# A nanobody against a strand surface of a Litoribrevibacter Aha1-like protein

The site considered here poses a problem of mixed chemistry. Its strands display hydrophobic side chains among aspartates and arginines, so a binder that covers the nonpolar surface must also accommodate charged groups that are costly to remove from water. The target is the Activator of Hsp90 ATPase homologue 1/2-like C-terminal domain-containing protein from Litoribrevibacter, and the binder is a 112-residue nanobody (VHH). All structures and effects described are predictions, and none is measured.

Target sequence: MFSLNLERKLATNPALAFDAFTEPDLVIHWFAPGDMMVSDAILDFRRDGRFCVVRQEPTGDLCIVRGQYLEIVENEALRFSWQLGQGDRTSEVAISFSQVEQDKTLISLAHQGFVEQEHKDIHLQGWTGCLDKLQGLFEMKGRC

Starting nanobody: EVQLVESGGGLVQAGGSLRLSCVASGITVEDDALAWYRQPPGNERDWVATIIGEKTNYADSVKGRFTVSRDNAKNTLYLQMNSLEPEDTATYYCWDLDNEIWGQGTLVTVSS

Numbering is sequential along each chain and follows no antibody scheme. Each round compares one change with the baseline, the best design up to that point.

## CDR1 and CDR2 against the strands

Round 1 tests K55E, which, per the model, probably impairs recognition of the target. Lys55 in CDR2 rests against target Ile42 and Asp44, whereas the glutamate variant has no reliable bound arrangement. Repulsion between the new carboxylate and Asp44 is a plausible cause. Lysine stays.

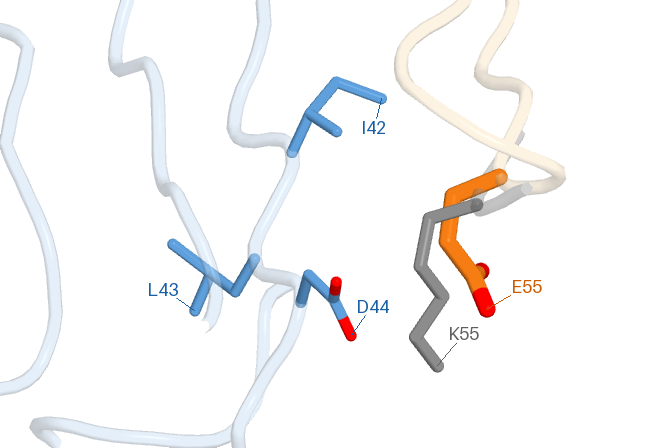
K55E beside target Ile42, Leu43 and Asp44, with the old side chain in gray, the new one in orange and target residues in blue. The close-ups each come from a single predicted structure, whose polar contacts are dashed; only those that persist from model to model count as bonds in the text.

Round 2 sets the D32E variant against the baseline, and the variant is predicted to bind tighter. Glutamate extends the same negative charge by one methylene, yet either side chain at this CDR1 position only grazes target Arg50. The contacts do not explain the gain. D32E enters the baseline.

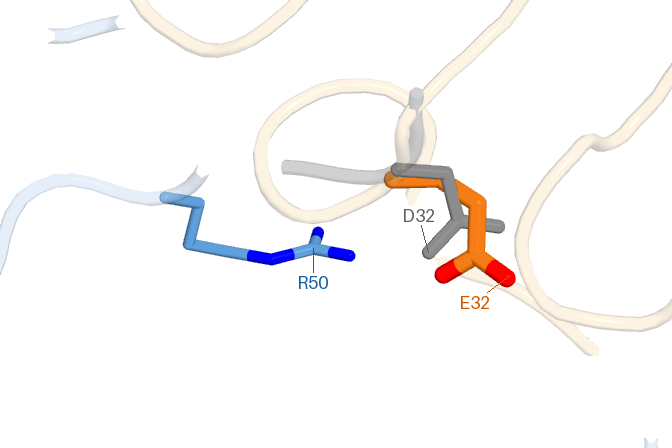
D32E beside target Arg50.

In round 3, predicted affinity for the N57R variant stays about the same. Asn57 in CDR2 hydrogen-bonds to target Asp40 and the backbone of Ala41. Arginine keeps the Ala41 bond, reaches target Pro24 and forms salt bridges with Asp25 and Asp40. However, binder Asp98 loses its salt bridge to target Arg66, which may offset these additions. Asparagine is retained.

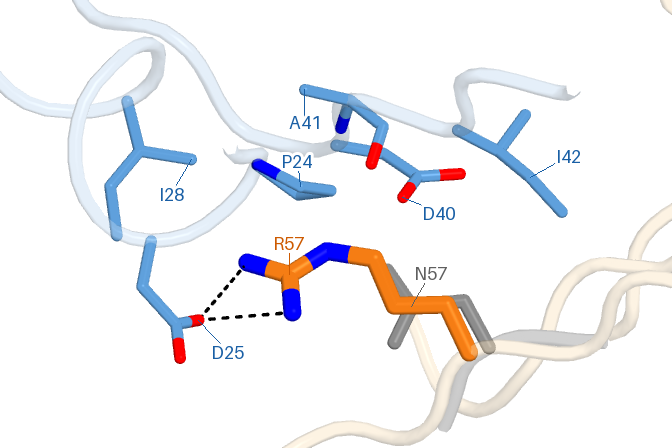
N57R with target Pro24, Asp25, Asp40 and Ala41.

As for I52L, in round 4, modelled binding improves greatly. Ile52 in CDR2 lies against target Ile42 and Arg50, and leucine keeps these contacts while adding Phe51. The residues are isomers, so moving the branch point outward probably gives a better fit at equal volume. The gain comes although framework Trp47 loses its hydrogen bond to target Asp40. I52L is carried forward with D32E.

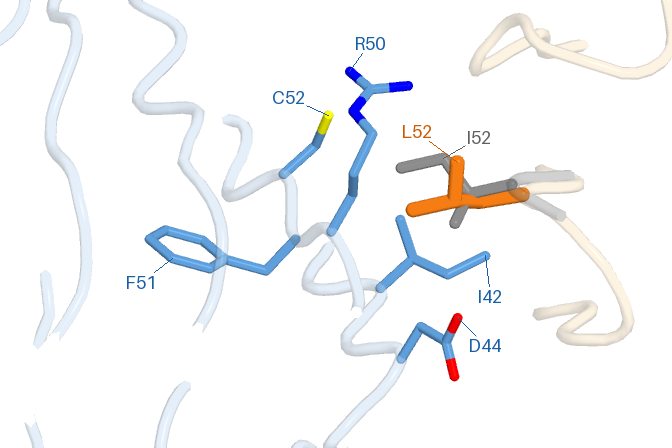
I52L with target Ile42, Arg50 and Phe51.

With N57R, repeated on the new baseline in round 5, predicted binding holds roughly steady. Arginine again reaches target Pro24 and Asp25 and keeps the Ala41 bond, but gives up asparagine's contacts with Asp40 and Ile42. Binder Trp47 regains its bond to target Asp40, while binder Asp98 again loses its bridge to target Arg66. The exchanges appear to cancel, and the change is set aside.

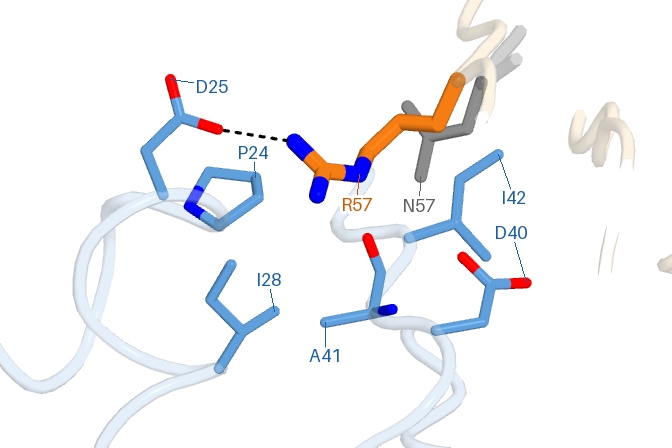
N57R with target Pro24, Asp25, Asp40, Ala41 and Ile42.

## CDR3 and CDR2 beside the target's loops

Round 6 introduces E100F, which the model suggests leaves recognition essentially intact. Glu100 in CDR3 touches target Ile64, pairs with Arg66 and hydrogen-bonds to the Gln86 backbone. Phenylalanine instead lies against Ile64, Gly85 and Gln86. Binder Trp47 recovers its bond to target Asp40, and the backbone of binder Leu97 loses its bond to target Arg66. Aromatic packing may make up for the lost polar interactions. Glutamate remains.

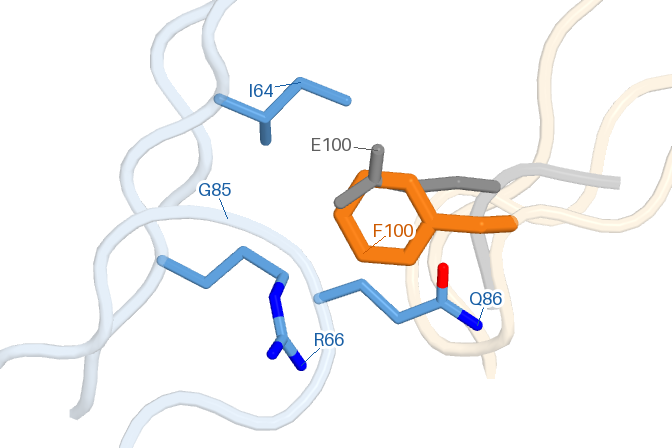
E100F with target Ile64, Arg66, Gly85 and Gln86.

Round 7 compares the K55M variant with the baseline, and the variant is expected to bind more weakly. Methionine preserves lysine's contacts with target Ile42 and Asp44 and adds Leu43, so the contacts offer no clear reason for the decline. The change is dropped.

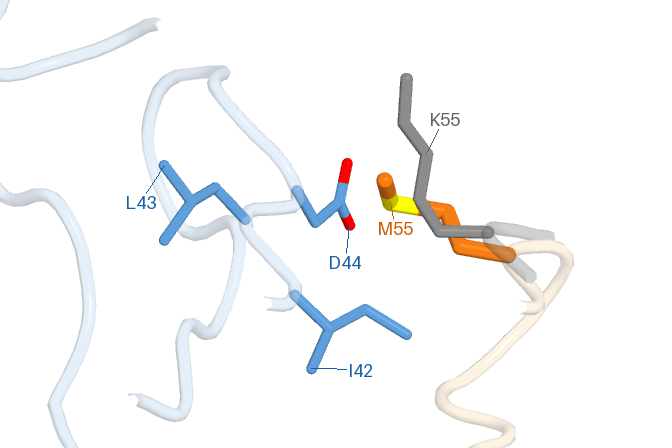
K55M with target Ile42, Leu43 and Asp44.

In round 8, computed affinity for the N99H variant is about unchanged. Asn99 in CDR3 makes only glancing contact with target Gln86, whereas His99 hydrogen-bonds to it. That bond uses the binder's backbone, which suggests that the imidazole ring itself adds little. The baseline keeps asparagine.

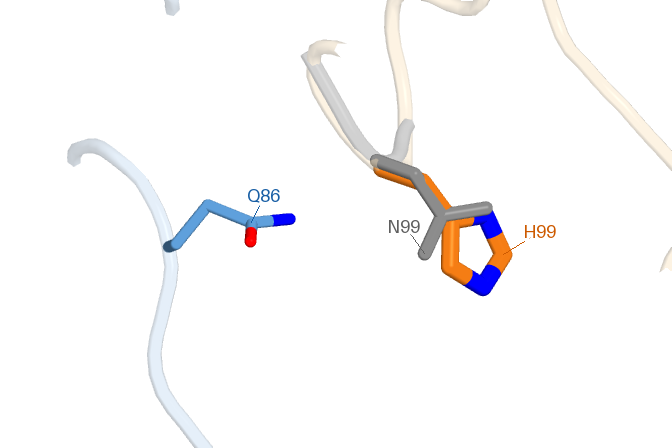
N99H beside target Gln86.

In the case of E100K, in round 9, predicted binding suffers severely. Lysine puts a positive charge where glutamate pairs with target Arg66, and the nanobody can no longer be placed with confidence. Because neutral phenylalanine is tolerated here, repulsion from Arg66 is a likelier explanation than loss of the salt bridge alone. The change is rejected.

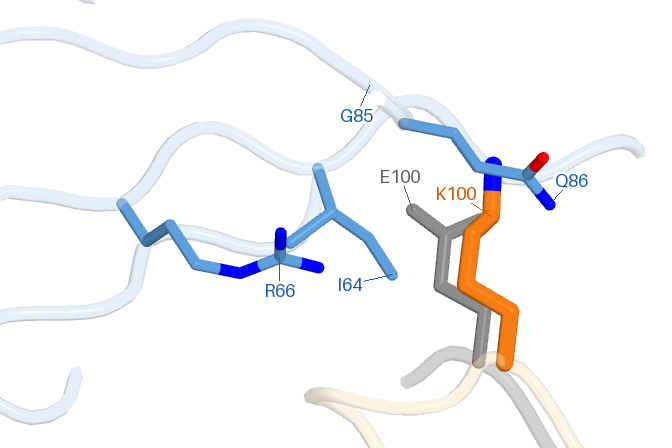
E100K with target Ile64, Arg66, Gly85 and Gln86.

With G53A, in round 10, modelled binding improves. Gly53 in CDR2 has no persistent contact with the target, while alanine settles against target Asp44. The added methyl group may fill a small gap, and it may also restrict a flexible stretch of backbone. G53A joins D32E and I52L in the baseline.

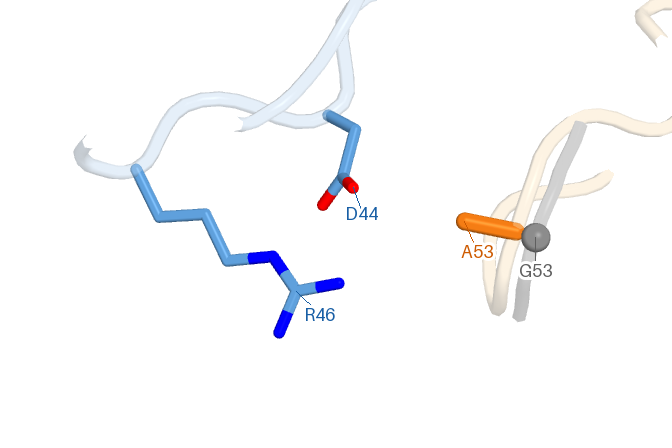
G53A with target Asp44 and Arg46.

## The surface around target Arg50 and Ile42

Round 11 tests D98T, which, according to the model, probably impairs recognition severely. In the current baseline, Asp98 of CDR3 forms a salt bridge with target Arg50 and bonds through its own backbone to Gln86. Threonine offers a hydrogen bond to Arg50 and packing against Arg66 instead. Binder Asn57 and Trp95 also lose contact with target Ile42 and Val54, respectively. A neutral hydroxyl seems a poor substitute for the charge, and aspartate stays.

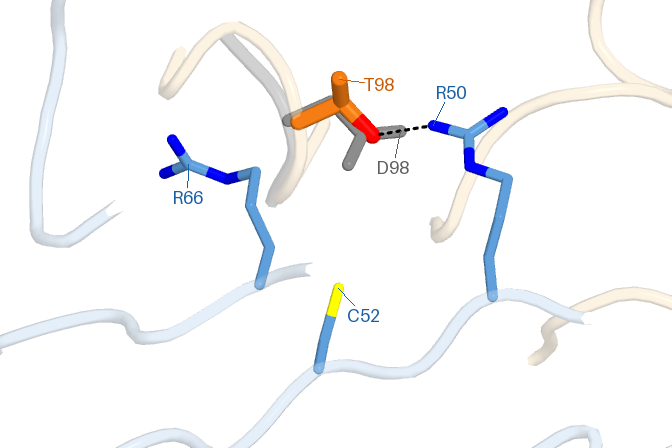
D98T with target Arg50, Cys52 and Arg66.

Round 12 sets the D98N variant against the baseline, and it is predicted to bind far more weakly. Asparagine leans on target Arg66 but keeps neither the Arg50 salt bridge nor the Gln86 bond, and binder Asn57 again parts from target Ile42. Since asparagine nearly matches aspartate in shape, the result points to the negative charge as the important feature. The change is discarded.

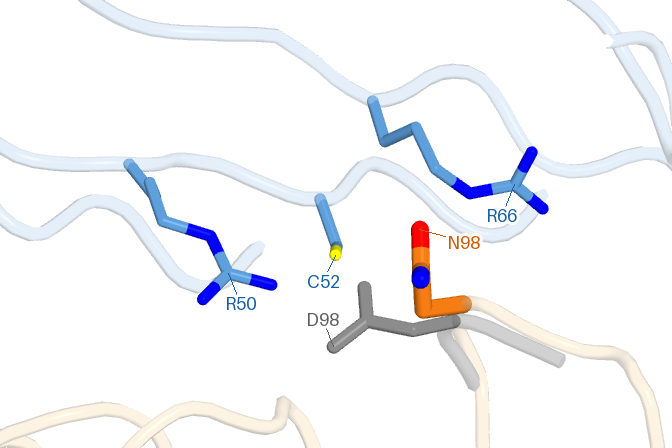
D98N with target Arg50, Cys52 and Arg66.

In round 13, predicted affinity for the K55V variant stays about level. Valine touches target Ile42 and Asp44, as lysine does, so a positive charge appears dispensable here. Hydrophobicity alone cannot be the rule, given the methionine result. Lysine remains in the baseline.

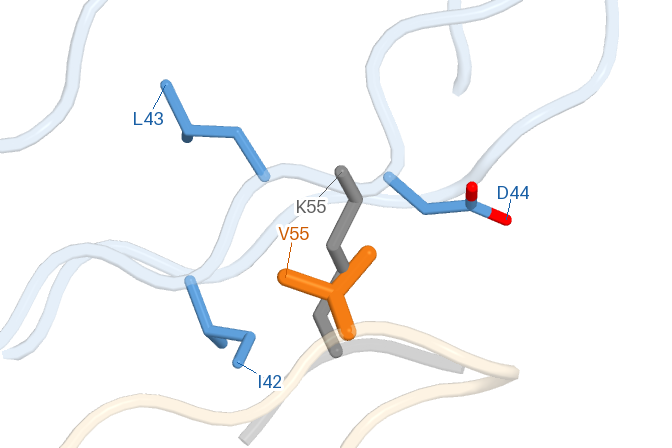
K55V with target Ile42, Leu43 and Asp44.

As for A33W, in round 14, computed binding suffers greatly. Ala33 in CDR1 just brushes target Arg50 and Cys52, and the tryptophan variant yields no dependable complex. There is probably too little room for an indole ring between the proteins at this point. Alanine is kept.

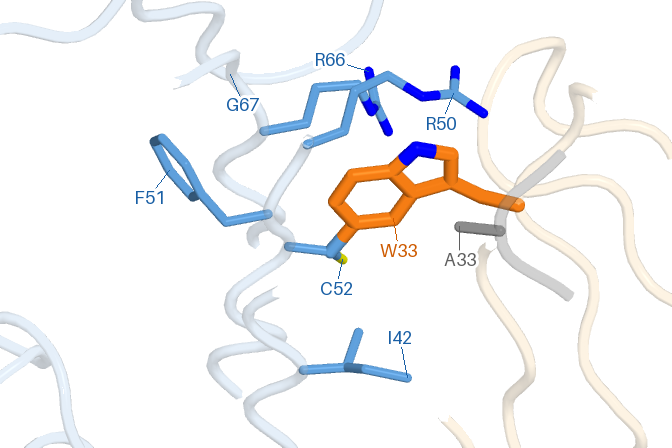
A33W with target Ile42, Arg50, Cys52 and Arg66.

With L52Y, in round 15, predicted binding weakens sharply. Leucine fits against target Ile42, Arg50 and Phe51, whereas tyrosine leaves the binding mode uncertain. Its long, rigid ring and polar hydroxyl plausibly do not suit the space that leucine fills. The baseline is unchanged.

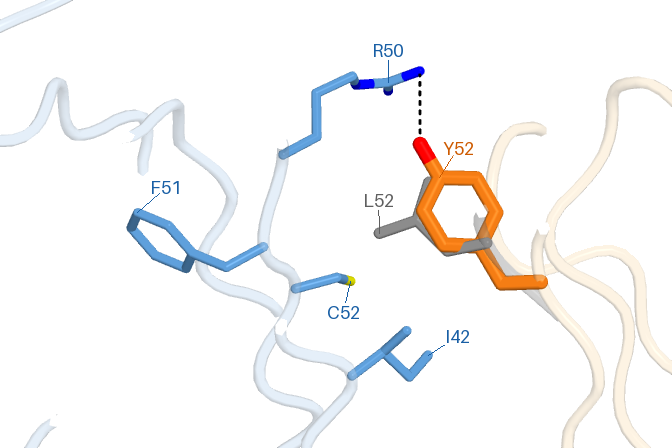
L52Y with target Ile42, Arg50, Phe51 and Cys52.

Round 16 introduces D98Y, which the model indicates probably impairs recognition. Tyrosine spreads over target Arg50, Cys52 and Arg66, bonds through its backbone to Arg66 and hydrogen-bonds to the Gly67 backbone. Aspartate's Arg50 salt bridge and Gln86 bond disappear, as do binder Asn57's packing with target Ile42 and binder Leu97's bond to target Arg66. The new contacts may explain why the penalty is smaller than with threonine or asparagine. Aspartate is retained.

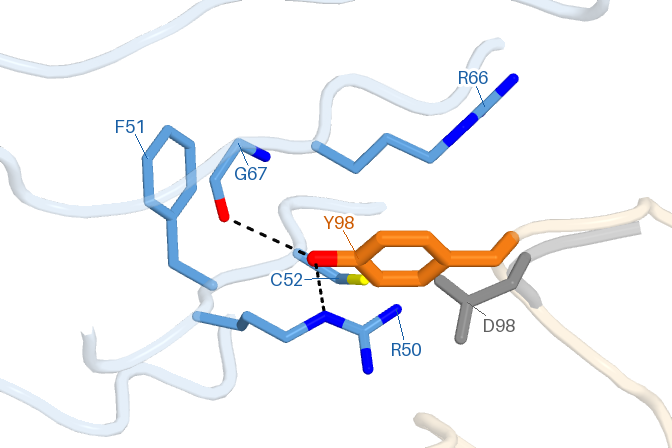
D98Y with target Arg50, Cys52, Arg66 and Gly67.

Round 17 compares the L52G variant with the baseline, and it is expected to bind far more weakly. Glycine removes the side chain that meets target Ile42, Arg50 and Phe51, and no trustworthy bound structure emerges. Lost hydrophobic packing, perhaps with a looser backbone, is the likely cause. Leucine stays.

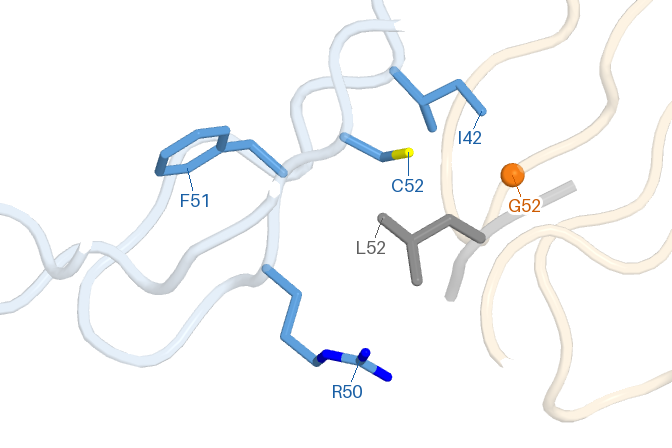
L52G with target Ile42, Arg50, Phe51 and Cys52.

## The interface as a whole

The best design carries D32E, I52L and G53A. It is predicted to bind far better than the starting nanobody, and its interface is modelled with confidence.

Final nanobody: EVQLVESGGGLVQAGGSLRLSCVASGITVEDEALAWYRQPPGNERDWVATILAEKTNYADSVKGRFTVSRDNAKNTLYLQMNSLEPEDTATYYCWDLDNEIWGQGTLVTVSS

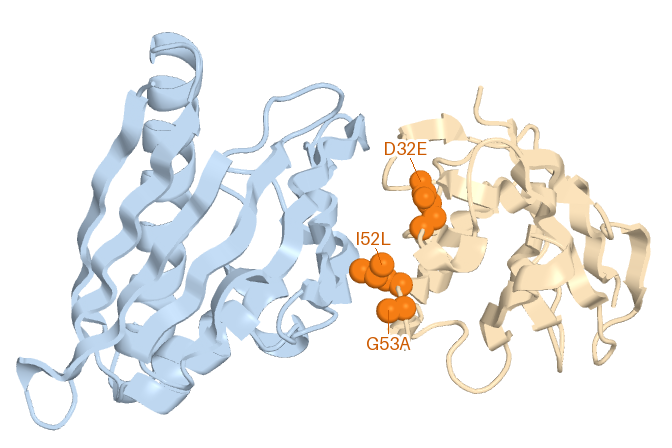
The final complex, with the target in pale blue, the binder in pale orange and the side chains changed by D32E, I52L and G53A as orange spheres.

The predictions favor a closely fitted aliphatic side chain and a negative charge around target Arg50. Leucine is the best residue tried at binder position 52, where it also meets target Ile42 and Phe51, and aspartate is the best at position 98, where it supplies the salt bridge. Alanine is preferred to glycine at binder position 53, and glutamate to aspartate at position 32, the latter for no evident structural reason.

Binder Tyr37, Trp95 and Leu97 cover the nonpolar patch of target Cys52, Val54, Leu62 and Ile64, while binder Trp47 and Thr50 engage target Asp40, although none of these positions is varied here. The binder tolerates Val55, Arg57, His99 or Phe100 without predicted gain, so added contacts need not mean a better design.

The predictions disfavor glycine or tyrosine at binder position 52, tryptophan at 33, neutral replacements at 98 and methionine at 55. They also favor keeping like charges apart, which means avoiding binder Glu55 beside target Asp44 and binder Lys100 beside target Arg66.